User: The target is a CBS domain-containing protein.

Target sequence: MATETTVRIEDIMSTPLETISADETVKAAATQMQAQNINGIFVPGAEAGIITTTDIVDAVASGKDLSSATVGDVMTSPVERVTTSLELGEAAAMMTTYDIKHLPVIDEHQDYVGMVSSTDITQALS

Starting minibinder: SARRREAAAQLLLAAFEELFPDVRVQPIPTDDLGGFDVERELLNGGGEEEKESYLLFFRLLLKDMLEHVDRQ

A model of the two together, with the target as the first chain:
Amino acid sequence: MATETTVRIEDIMSTPLETISADETVKAAATQMQAQNINGIFVPGAEAGIITTTDIVDAVASGKDLSSATVGDVMTSPVERVTTSLELGEAAAMMTTYDIKHLPVIDEHQDYVGMVSSTDITQALS
Amino acid sequence: SARRREAAAQLLLAAFEELFPDVRVQPIPTDDLGGFDVERELLNGGGEEEKESYLLFFRLLLKDMLEHVDRQ
């Protein structure tokens, strides 16, 4: 008997896409993550990025002063991105291969429309 | 090691209180299964749902911090 049908990331991704400016403080990013119960926020710009809880932890571990740090100082850039039609298993494989937990999602017009996280994948499989 | 994980947890706690100065964290050591874990009861002016939200966020950061230390 066939198992589950193919699940596409557009069916499980987080929408709308939350964003924060690279010029904002790390405190502002942490506040947004806590308030919205999310672990990563897309950072638009010429070279797009993602600020994650892991980035904040890495900054803390390296002794950065978070009171003065900006999103741009600590974010991960550049980022891998995927299309809406990517399958859940392919997204999981990319996360393992690149050792990442968040993938911004673009549509056929190259517009960012959402983000899929390892948490989204785990919840979809449970 | 246990000492490195405890030091990292204390460093994260200091940073967390800097990020969220209205939140107070009390360490709650656990020795279940011989592992290191830190559970925090967060007290602020908000209700129970808000306190639980900060606790979940701290635990998320703590998990990431301890994984960072273990990789070093």

Advisor: All structures and outcomes here come from prediction, not from measurement.

User: What does Ser53→Asp/Phe57→Val do to the binder?

Advisor: Computed binding goes down sharply. In the parent, Ser53 hydrogen-bonds to target Gln34, and Phe57 lies against target Met33, Gln34 and Thr53. The variant has no reliable placement. Valine may leave a gap and aspartate may add an unwelcome charge, but their effects cannot be separated.

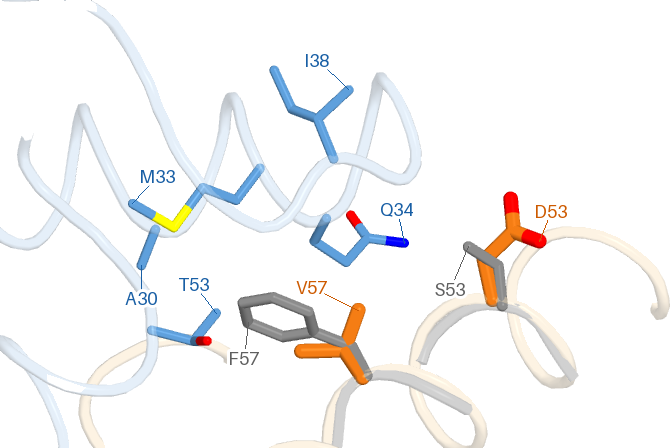
Ser53→Asp/Phe57→Val overlaid on the parent's pose, with old side chains gray, new ones orange and target residues, including Met33, Gln34 and Thr53, blue. In every panel, a dashed line is a polar contact in that particular model; the text counts only contacts that most of the models share.

User: And Glu18→Trp/Leu61→Glu?

Advisor: This pair is expected to reduce affinity greatly. The parent's Glu18 hydrogen-bonds to the target's Ser67 backbone, despite the like charge of target Asp65 nearby, while Leu61 touches target Thr53 and Val57. No dependable complex emerges. Burying a charge at 61 is a plausible cause, though tryptophan may contribute.

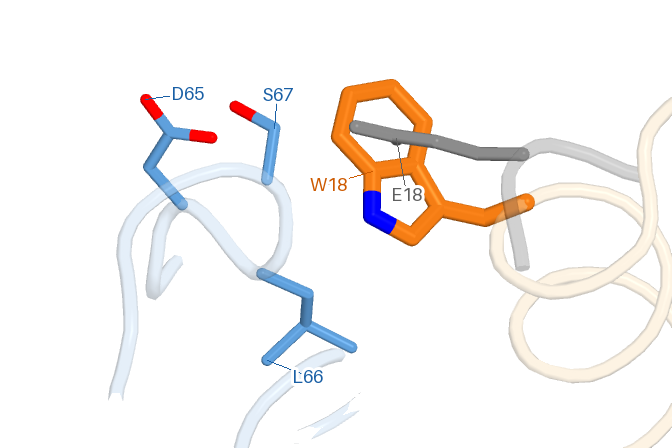
Glu18→Trp beside target Asp65, Leu66 and Ser67.

User: What about Ala15→Ile?

Advisor: Computed binding drops steeply. Either side chain touches target Val60 from the first helix, but binder Leu61 loses target Val57, even as binder Glu67 gains a salt bridge to target Lys101. The branched isoleucine may crowd a close fit and shift the second helix.

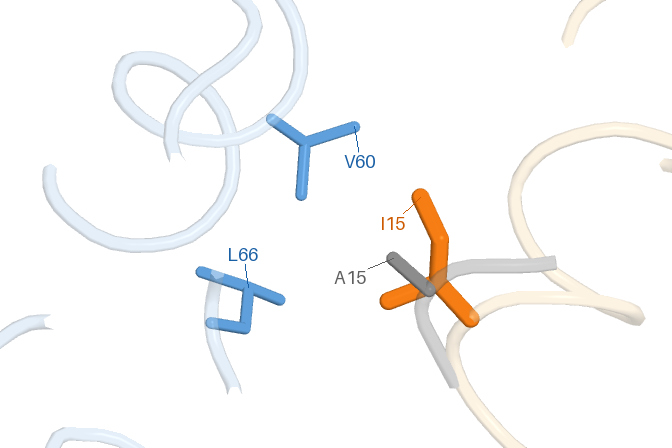
Ala15→Ile near target Val60 and Leu66.

User: How does Leu12→Phe/Leu61→Gln fare?

Advisor: A large loss of affinity is expected. The parent's Leu12 only grazes target Val60, whereas Leu61 rests on target Thr53 and Val57. The variant's position is uncertain, perhaps because polar glutamine suits that patch poorly or phenylalanine needs too much room.

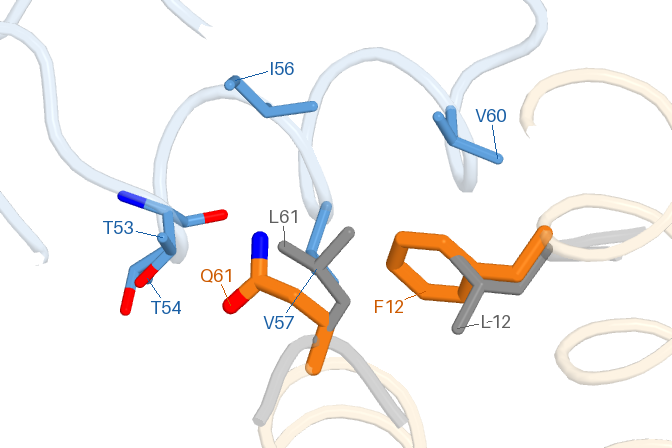
Leu12→Phe/Leu61→Gln on the parent's pose, near target Thr53, Val57 and Val60.

User: Phe20→Gly?

Advisor: Computed binding goes far down. Binder Phe20 reaches from a loop to cover target Ala30, Thr31 and Gln34. Glycine removes that nonpolar surface and may loosen the loop, which could explain why no convincing arrangement remains.

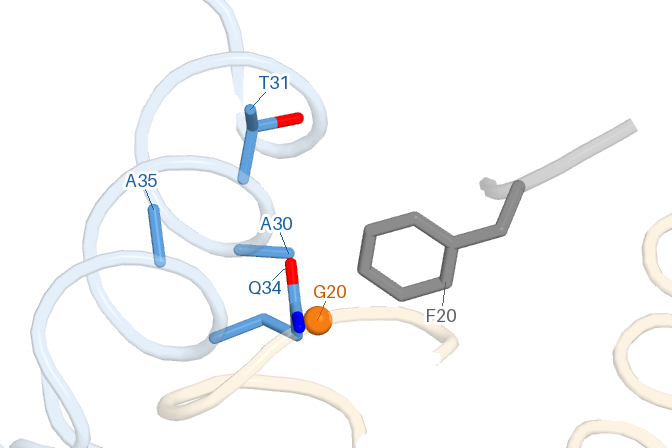
Phe20→Gly on the parent's pose, beside target Ala30, Thr31 and Gln34.

User: What happens with Leu56→Arg?

Advisor: It is expected to enhance affinity, and the variant becomes the parent. Leu56, on the second helix, makes no lasting target contact, while arginine lies against target Asn37. Its longer reach and polar tip probably suit this loop.

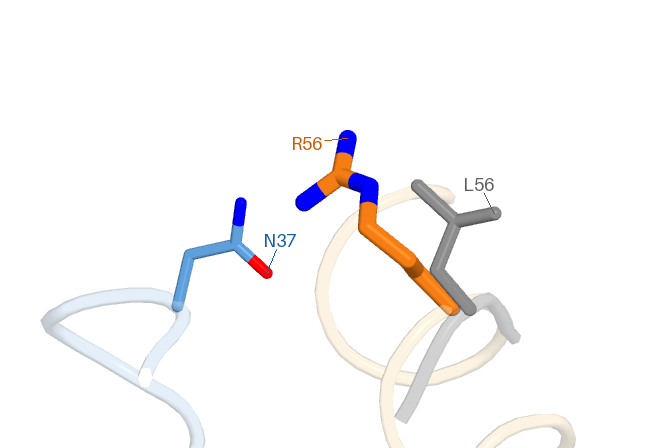
Leu56→Arg next to target Asn37.

User: And Arg40→Met?

Advisor: Computed binding goes up, so the change is kept. Neither residue at this strand position steadily touches the target. Binder Pro21 gains contact with target Lys27, but the contacts offer no direct explanation.

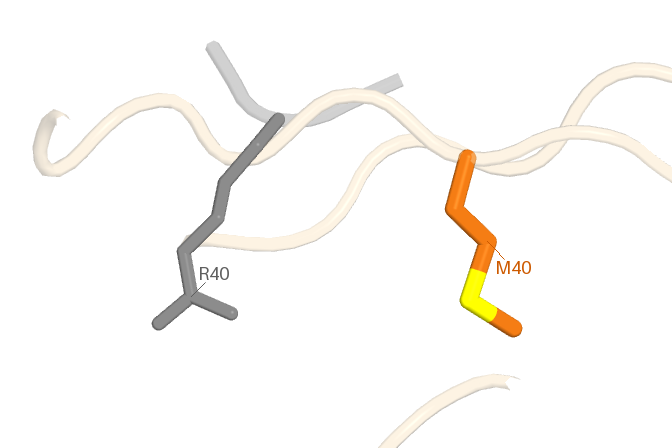
Arg40→Met with the old binder overlaid on the new pose and no target residue close enough to draw.

User: What does Phe57→Asp do?

Advisor: It is expected to reduce affinity severely. The parent's ring spans target Ala30, Met33, Gln34 and Thr53, and with aspartate the binder cannot be placed reliably. A short, charged side chain presumably fails to fill this largely nonpolar site and is costly to bury.

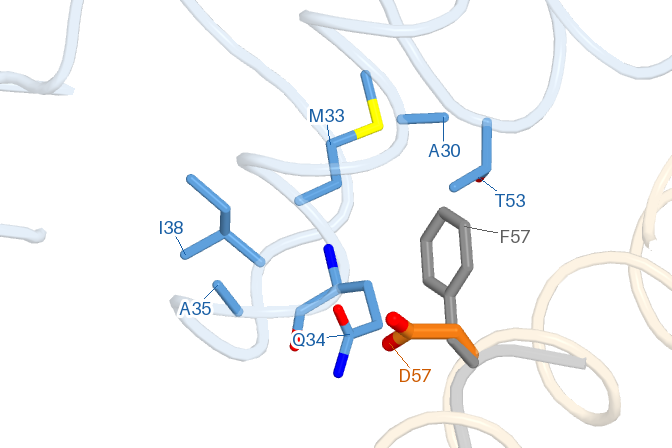
Phe57→Asp on the parent's pose, among target Ala30, Met33, Gln34 and Thr53.

User: How about Leu11→Gln/His68→Tyr?

Advisor: Computed binding is about level, and the parent stays. Gln11 still touches target Val60 and adds a hydrogen bond to its backbone. Tyr68 keeps histidine's hydrogen bond to target Asp58 and contact with Ala61, and extends to Val57. Losses elsewhere, including binder Phe20's contact with target Ala30, may offset these gains.

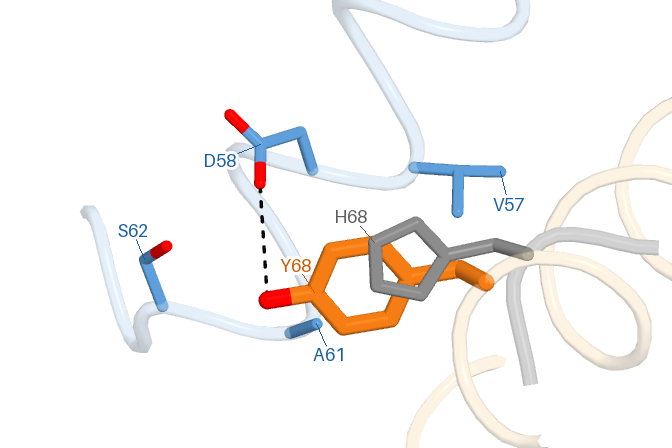
His68→Tyr beside target Val57, Asp58 and Ala61.

User: Leu11→Ile/Arg71→Tyr?

Advisor: Computed binding goes down. Ile11 only brushes target Val60, where leucine fits closely, and Tyr71 gives up arginine's salt bridge to target Asp99. Binder Arg56 also loses target Asn37. Looser packing, the missing charge pair or both could be responsible.

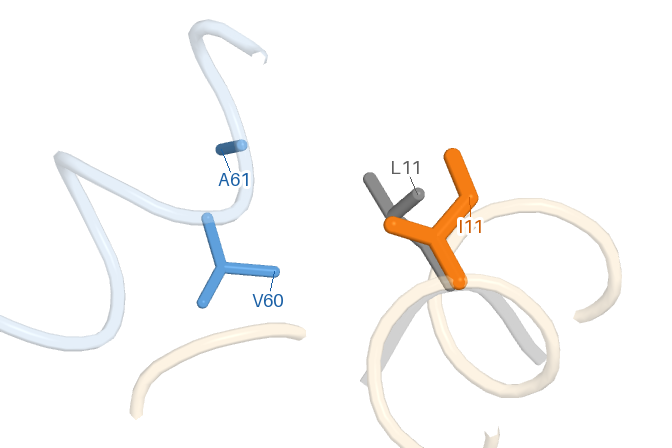
Leu11→Ile near target Val60 and Ala61.

User: What about Phe20→Gln/Phe57→Val?

Advisor: Expected affinity falls a long way. The parent's two rings both meet target Ala30 and Gln34, and without them no trustworthy complex forms. A polar side chain and a small one probably cover that helix poorly.

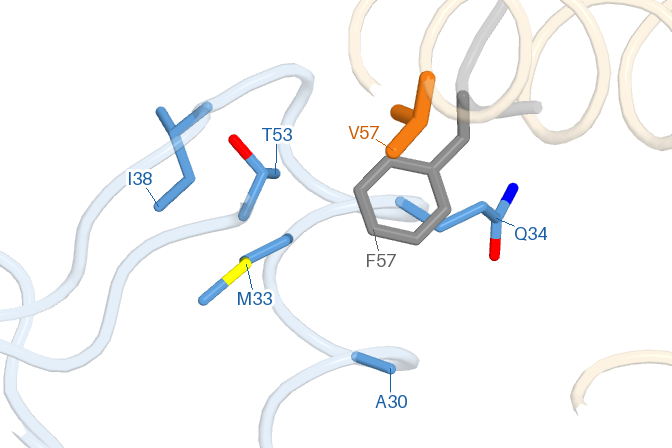
Phe57→Val on the parent's pose, facing target Ala30, Met33, Gln34 and Thr53.

User: And Leu19→Asp/Arg56→Leu?

Advisor: Together they are expected to reduce affinity sharply. The parent's Leu19 nestles among target Lys27, Ala30 and Leu66, and Arg56 hydrogen-bonds to target Asn37. The variant has no clear placement. It undoes the earlier gain at 56, and aspartate likely suits Leu19's nonpolar contacts badly, despite the nearby lysine.

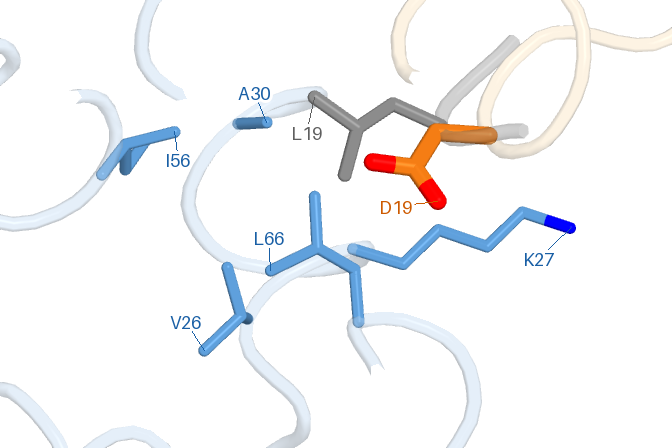
Leu19→Asp on the parent's pose, near target Lys27, Ala30 and Leu66.

User: How does Leu13→Ala/Leu60→Gln compare?

Advisor: Computed binding goes up, and both changes carry forward. Gln60 retains leucine's contacts with target Asn39 and Thr53 and adds a hydrogen bond to Asn39. Position 13 has no steady target contact either way. Elsewhere, binder Met65 gains target Ala61, while binder Leu19, Phe20 and Pro21 lose some packing. Pairing the amides may help, but no variant isolates it.

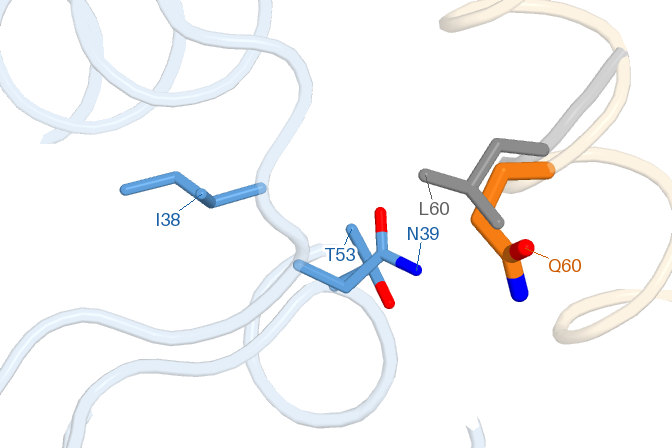
Leu60→Gln beside target Ile38, Asn39 and Thr53.

User: Gln60→Arg?

Advisor: Expected affinity hardly moves, so glutamine stays. Arginine touches target Asn39 and Thr53 without the hydrogen bond. That suggests the bond is dispensable and either long polar side chain can serve.

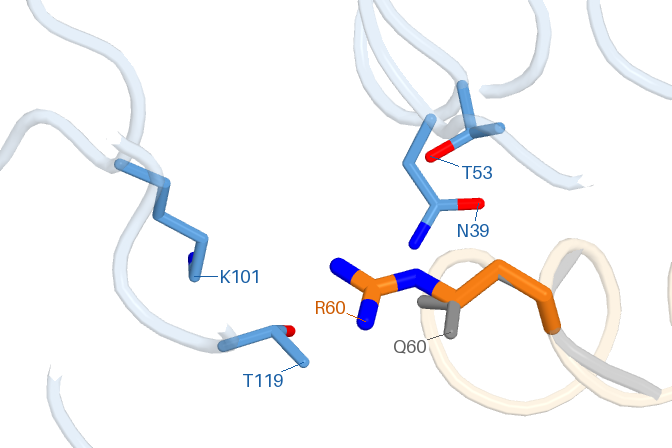
Gln60→Arg near target Asn39, Thr53 and Lys101.

User: What does Tyr54→Pro/His68→Tyr do?

Advisor: Computed binding is essentially unchanged, and neither change is kept. Pro54 retains little of tyrosine's contact with target Gln34, while Tyr68 again adds target Val57 and keeps the bond to Asp58. Proline often strains a helix, so it is either tolerated here or offset by its partner change.

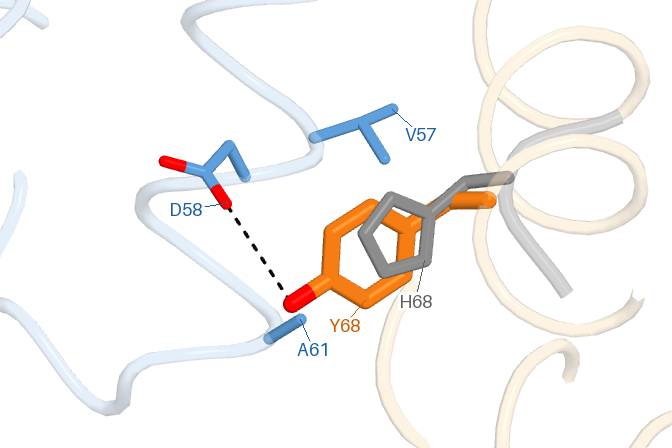
His68→Tyr against target Val57, Asp58 and Ala61.

User: And Glu18→Tyr/Phe57→Trp?

Advisor: This variant is expected to reduce affinity. Tyr18 removes the like charge near target Asp65 and touches target Leu66 and Ser67. Trp57 keeps phenylalanine's contacts, reaches target Ile56 and hydrogen-bonds to the target's Ile38 backbone. However, binder Leu19 and Ser53 lose hydrogen bonds to target Lys27 and Gln34, respectively. The larger rings may displace their neighbours.

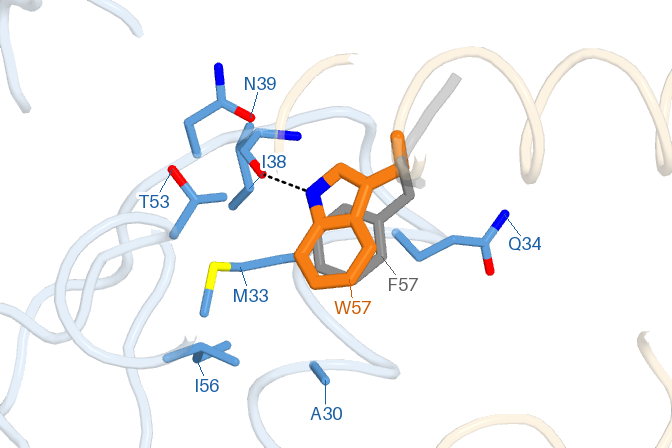
Phe57→Trp among target Met33, Gln34, Ile38, Thr53 and Ile56.

User: Which design ranks highest?

Advisor: The one carrying Leu13→Ala/Arg40→Met/Leu56→Arg/Leu60→Gln. Its computed binding is far above the start's, and its interface is confidently predicted.

Final sequence: SARRREAAAQLLAAAFEELFPDVRVQPIPTDDLGGFDVEMELLNGGGEEEKESYLRFFRQLLKDMLEHVDRQ

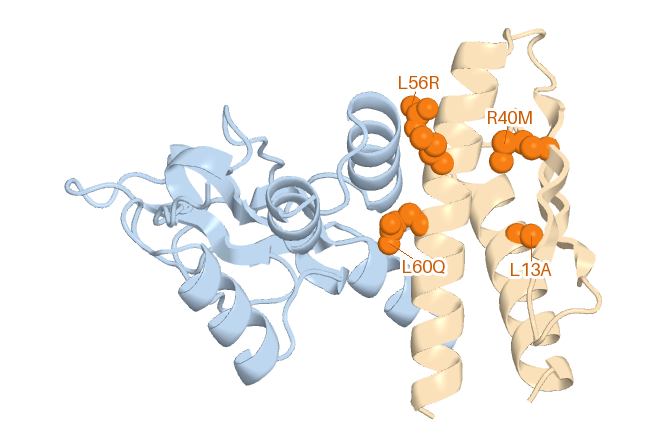
The final complex, with the target pale blue, the binder pale orange and side chains that differ from the start as orange spheres.

User: What does this target want from a binder?

Advisor: The predictions favor a nonpolar centre. Binder Phe20 and Phe57 cover the target helix running through Ala30 and Gln34, and small Ala15 fits against target Val60. Single changes support each of these. Leu19 by target Leu66 and Leu61 by target Val57 also seem important, though that evidence comes from paired changes.

Around the centre, the predictions favor long polar side chains: arginine at 56, although its contact with target Asn37 does not persist in the final model, and glutamine or arginine at 60 by target Asn39. Binder Ser53, Asp64 and His68 hydrogen-bond to target Gln34, Thr53 and Asp58, respectively, and Glu67 pairs with target Lys101. Tyrosine appears acceptable at 68, and methionine is favored at 40 for unclear reasons.

They disfavor shrinking either phenylalanine or adding bulk at 15, and probably also charged or polar replacements for Leu19 and Leu61. Extra contacts from larger rings do not by themselves raise predicted affinity.